Client: What surface of the target does this minibinder cover? The target is the alpha subunit of DNA-directed RNA polymerase from Paraburkholderia, possibly just one domain of it.

Target sequence: MNATPVEVVADSDAVEVLGLHCRITNRLRAASIFCVGDLCRTTARDLMKLPGFGTKSLHEVEAALQRAGRSLRAEEQRS

Starting binder, 81 residues: PSEENEKLLKKIEKVVEKVKDKKIKKKAEEAAKVFRKHLDNPAVSEALRAFDKNAKYIKEPEGQAEYIYSLYKRKKEEIEQ

Consultant: It covers the target's Ser12, Asp13 and Ala14 loop, helical Glu16 and Val17, and a patch around Phe34, Cys35 and Asp38, mainly using its own helices 3 and 4. Every structure and binding effect here comes from computation rather than experiment. Each trial is compared with the reference, the best design so far.

Client: Is the binder swap Tyr67Gln predicted to strengthen or weaken binding?

Consultant: Predicted to weaken it. Tyr67, on binder helix 4, hydrogen-bonds to the target's Ser12 backbone and rests against Asp13, Ala14 and Cys35. With glutamine, the binder cannot be placed reliably, which suggests a flexible amide cannot replace that broad ring. Tyrosine stays.

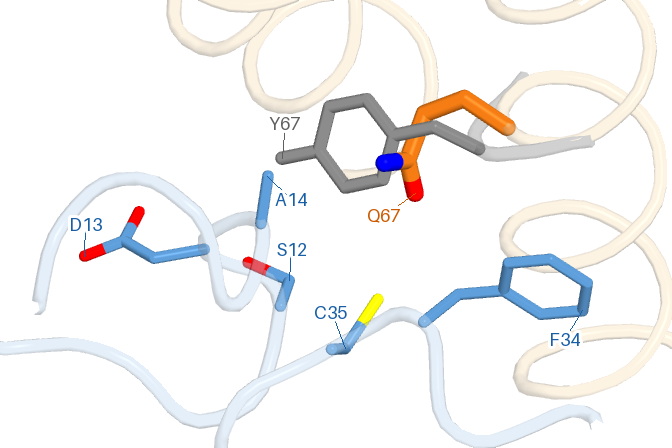
Tyr67Gln, with the old side chain gray, the new one orange, and target Ser12, Asp13, Ala14, Phe34 and Cys35 blue. The close-ups each come from a single predicted structure, whose polar contacts are dashed; the text counts only contacts that most of the models share.

Client: Would Asp40Asn with Gly63Ala make the binder better?

Consultant: Probably, yes, and both enter the reference. On helix 4, Gly63 only grazes target Arg29, whereas alanine's methyl group settles against it. Binder loop position 40 has no lasting target contact either way. The added packing is a plausible cause, though neither swap is isolated.

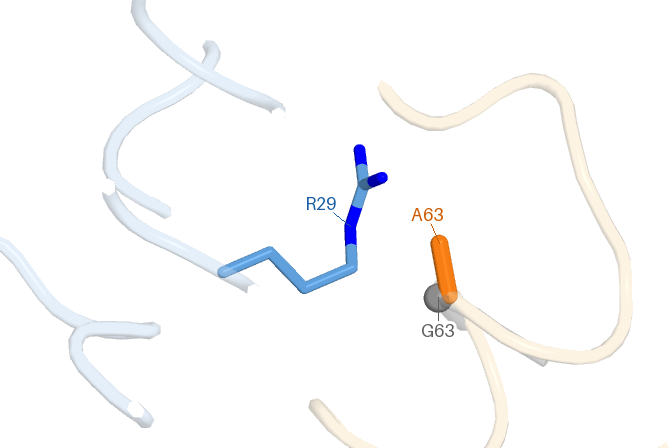
Gly63Ala beside target Arg29.

Client: Any binding benefit from Tyr57Gly with Leu71Phe?

Consultant: None. The pair is a large predicted liability and is dropped. Tyr57 on helix 3 lies against target Glu16 and Val17, and Leu71 on helix 4 meets target Ser12. The variant has no dependable bound arrangement. Glycine removes the ring and can destabilize a helix, while phenylalanine might crowd the target loop; either could contribute.

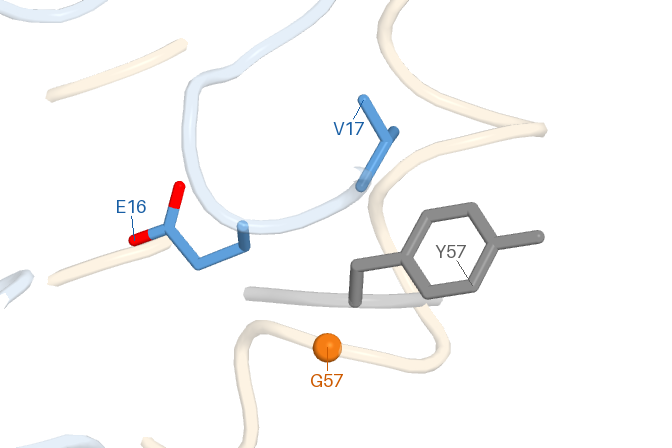
Tyr57Gly with target Glu16 and Val17.

Client: Would the Ile58Val variant bind better or worse than the reference?

Consultant: Worse, by prediction, so isoleucine stays. From a binder loop, Ile58 touches target Ala14 and Glu16; valine, a carbon smaller, keeps only Glu16. That lost packing apparently outweighs a new salt bridge from binder Arg74 to target Asp11.

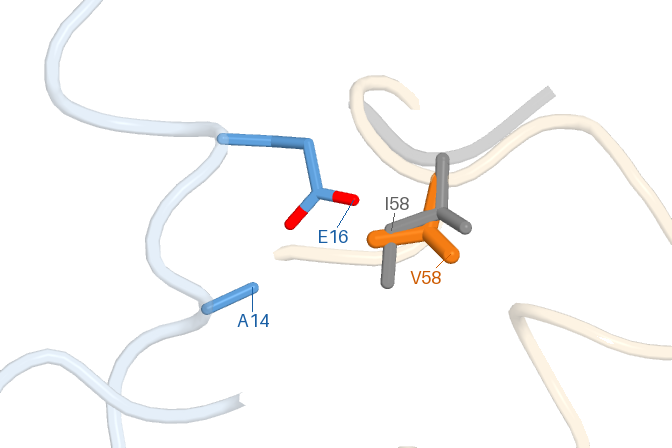
Ile58Val near target Ala14 and Glu16.

Client: Would Pro1Met with Tyr67Phe hurt how this binder sticks?

Consultant: Yes, it's predicted to hurt badly, and neither is kept. Phe67 still sits against target Asp13, Ala14 and Cys35, but lacks the hydroxyl that bonds to the Ser12 backbone. Binder position 1 stays out of steady contact. The missing hydrogen bond is the likelier cause, although methionine cannot be cleared.

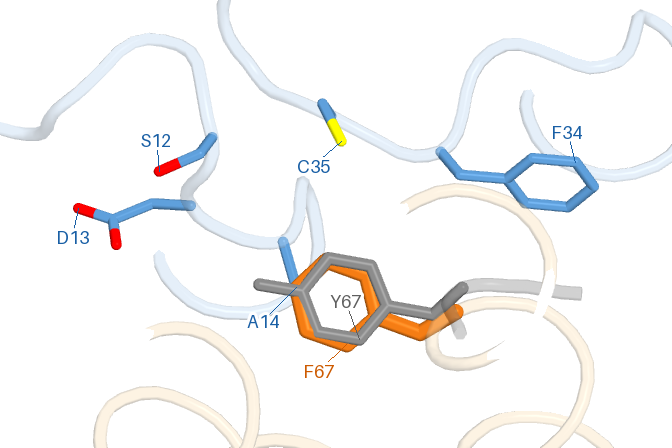
Tyr67Phe among target Ser12, Asp13, Ala14, Phe34 and Cys35.

Client: How does Glu66Gln look for binding?

Consultant: Unremarkable, with predicted binding about unchanged. Glu66 on helix 4 leans on target Phe34; glutamine does too, and also reaches target Arg29. Their shapes are similar, so the negative charge seems dispensable. The reference keeps glutamate.

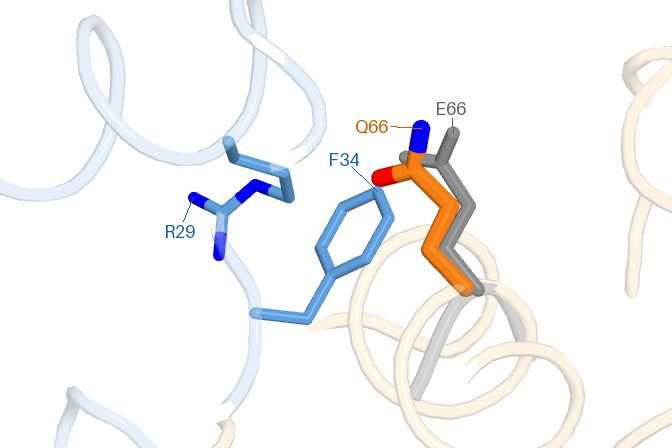
Glu66Gln with target Arg29 and Phe34.

Client: Is Lys53His with Ala63Gly predicted to strengthen or weaken binding?

Consultant: Predicted to weaken it greatly, so the reference stands. Lys53 on helix 3 forms a salt bridge with target Asp13, and Ala63 touches target Arg29. After the swaps, the binder's placement is uncertain. Histidine is shorter than lysine and mostly uncharged, and glycine gives up the methyl group, so both may cost something.

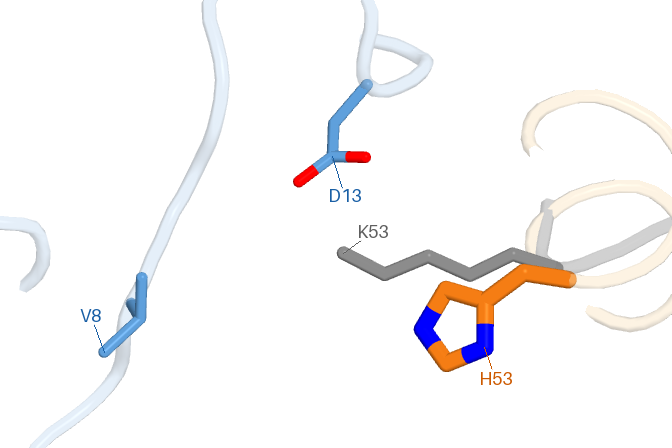
Lys53His near target Val8 and Asp13.

Client: Would Lys53Arg make the binder better?

Consultant: Probably not; it looks unchanged. Arginine preserves the salt bridge to target Asp13, suggesting that either long, positive side chain can serve this acidic residue. Lysine remains in the reference.

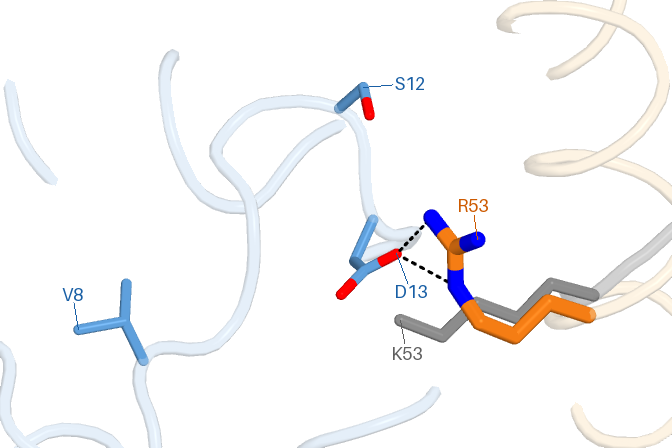
Lys53Arg with target Val8, Ser12 and Asp13.

Client: Any binding benefit from Lys26Arg with Ser70Ala?

Consultant: Yes, a predicted benefit, and both carry forward. Position 70 on helix 4 contacts target Phe34 before and after, while position 26 on helix 2 has no persistent partner on the target. Nonpolar alanine may suit the aromatic ring better than serine does, and it favors helices, but this trial cannot divide the credit.

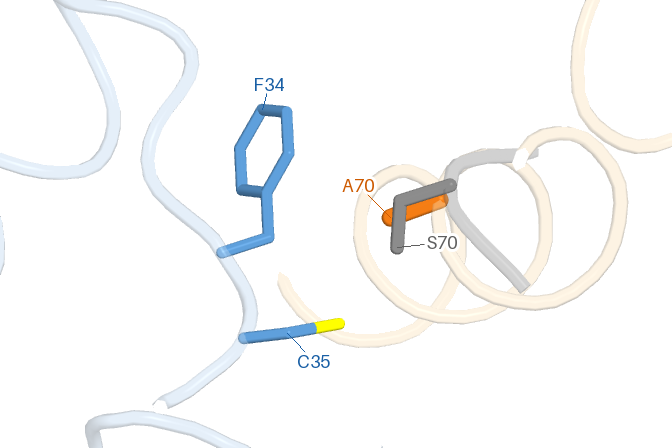
Ser70Ala beside target Phe34 and Cys35.

Client: Would Leu71Thr bind better or worse than the reference?

Consultant: It's expected to bind worse, so leucine stays. Leu71 reaches target Ser12, while the shorter threonine holds no stable contact. Binder Tyr67 also loses its packing with target Asp13 and Cys35, and a hydrogen bond it has in the reference to the Ala14 backbone. Leucine may therefore help seat the tyrosine one helical turn away.

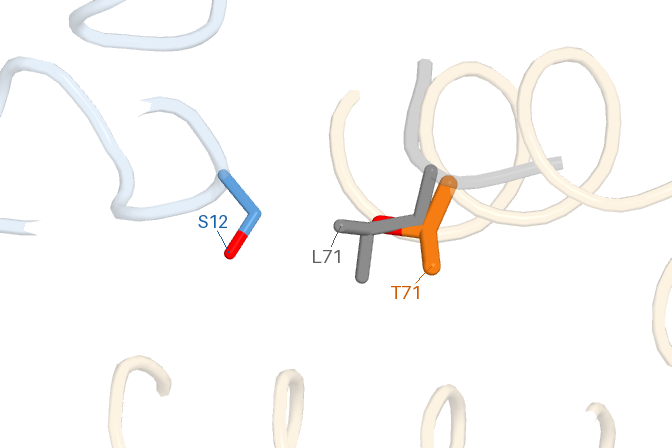
Leu71Thr near target Ser12.

Client: Would Ile58Tyr with Ala63Val hurt binding?

Consultant: Yes, it's predicted to hurt, and both are discarded. Tyr58 retains contact with target Ala14 and Glu16 and adds a hydrogen bond to Glu16; Val63 still meets target Arg29. Binder Ala50 gains target Ser12, while binder Arg74 leaves Ser12 and packs against target Asp38. These contacts don't explain the decline, though the extra bulk may fit awkwardly.

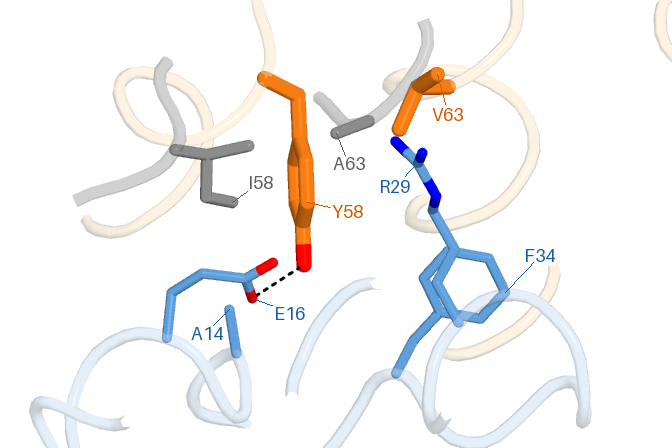
Ile58Tyr and Ala63Val with target Ala14, Glu16, Arg29 and Phe34.

Client: How does Pro1Ser look for binding?

Consultant: Promising: predicted binding improves, and serine joins the reference. Neither residue at the binder's N-terminus engages the target consistently, so the contacts offer no explanation.

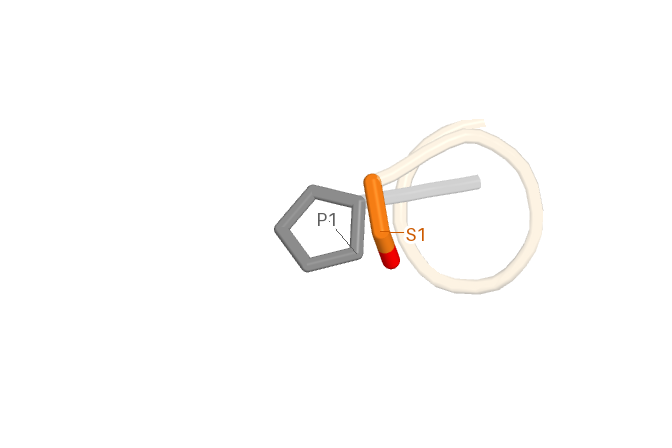
Pro1Ser, with no target residue close enough to draw.

Client: On this reference, is Lys53Arg predicted to strengthen or weaken binding?

Consultant: Neither; predicted binding stays about the same. Both side chains again pair with target Asp13, so the charge seems to matter more than which group carries it. The swap isn't adopted.

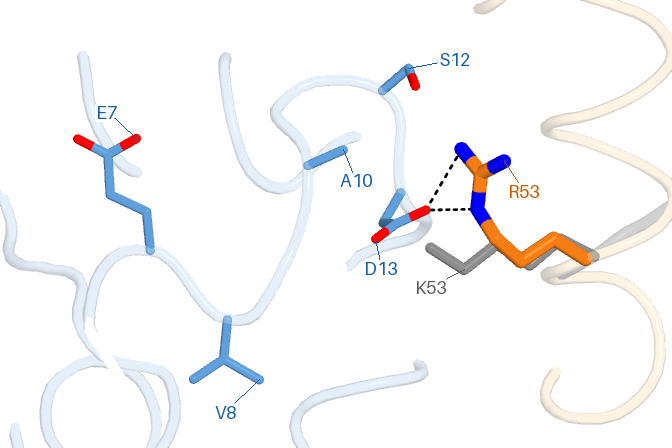
Lys53Arg with target Glu7, Val8, Ala10, Ser12 and Asp13.

Client: Would Ala70Ile with Leu71Tyr make the binder better?

Consultant: Probably not; it looks unchanged, and the reference holds. Ile70 keeps alanine's contact with target Phe34, and Tyr71 replaces leucine's packing against target Ser12 with a hydrogen bond to its backbone. Binder Tyr67 changes partners on the target, losing Asp13 and its bonds to the Ser12 and Ala14 backbone, but bonding to Glu16 and touching Glu16 and Arg29. Gains and losses may cancel.

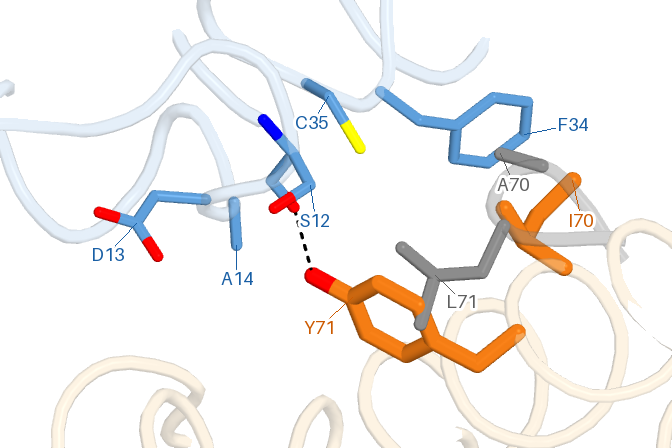
Leu71Tyr and Ala70Ile with target Ser12, Asp13, Ala14, Phe34 and Cys35.

Client: Any binding benefit from Ala50Val, Lys53Arg and Glu66Gln together?

Consultant: Yes, a predicted benefit, and all three are kept. On helix 3, Ala50 only brushes target Ser12, whereas valine packs against it. Arg53 maintains the bridge to target Asp13, and Gln66 touches target Arg29 and Phe34, as glutamate does in the reference. Binder Arg74 loses target Cys35. Since the other swaps look neutral individually, valine is the likeliest contributor, but it isn't tested alone.

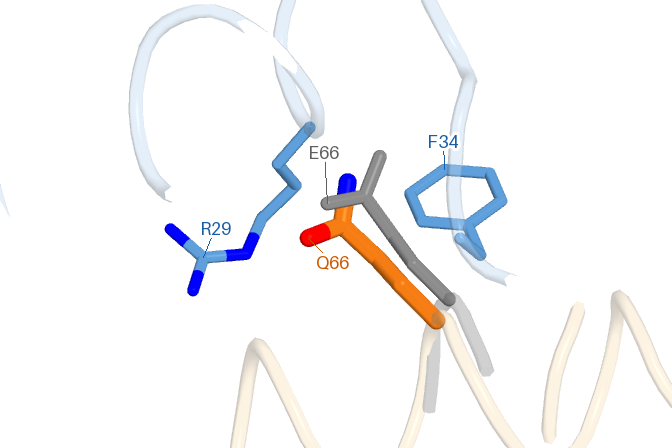
Glu66Gln beside target Arg29 and Phe34.

Client: Would Asn54Ala with Tyr67Phe bind better or worse than the reference?

Consultant: Far worse, by prediction, so neither stays. Asn54 on helix 3 nestles against target Asp13 and Ala14, hydrogen-bonding to Asp13 and the Ala14 backbone; alanine scarcely reaches Ala14. Phe67 still touches both, but loses tyrosine's bonds to the target's Ser12 and Ala14 backbone and trades Cys35 for Phe34. Binder Ile58 also loses target Ala14. Removing these polar anchors probably loosens the hold on the loop, though each swap's share is unknown.

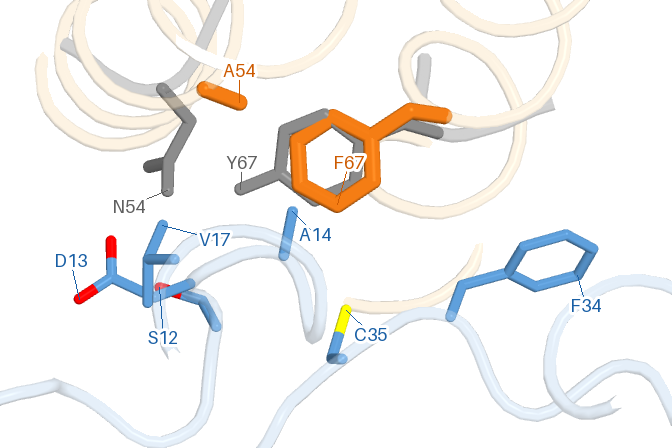
Tyr67Phe and Asn54Ala with target Ser12, Asp13, Ala14, Val17, Phe34 and Cys35.

Client: Which design comes out best overall?

Consultant: The one carrying Pro1Ser, Lys26Arg, Asp40Asn, Ala50Val, Lys53Arg, Gly63Ala, Glu66Gln and Ser70Ala. It is predicted to bind far better than the start, with a confidently modelled interface.

Its sequence: SSEENEKLLKKIEKVVEKVKDKKIKRKAEEAAKVFRKHLNNPAVSEALRVFDRNAKYIKEPEAQAQYIYALYKRKKEEIEQ

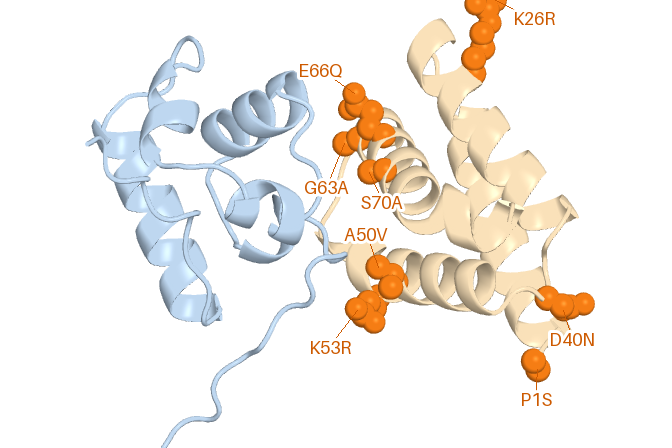
The final complex, with the target pale blue, the binder pale orange and side chains that differ from the start as orange spheres.

Client: So what does this target want from a binder?

Consultant: The predictions favor a polar grip on the target's Ser12 to Ala14 loop: hydrogen bonds from binder Asn54 and Tyr67, plus lysine or arginine at 53 for target Asp13. Beside that, they favor Tyr57 against target Glu16 and Val17, and Ile58 spanning target Ala14 and Glu16.

Modest nonpolar side chains appear to suit the surroundings: Val50 at target Ser12, Ala63 at target Arg29 and Ala70 at target Phe34, although each arrives with other swaps. Binder position 66 accepts glutamate or glutamine.

The predictions argue against glutamine at binder position 67, valine at 58 and threonine at 71, even though Leu71 isn't among the final design's direct contacts. On evidence from paired swaps only, they also discourage phenylalanine at 67, alanine at 54, histidine at 53, glycine at 57 or 63, and enlarging 58 and 63 together.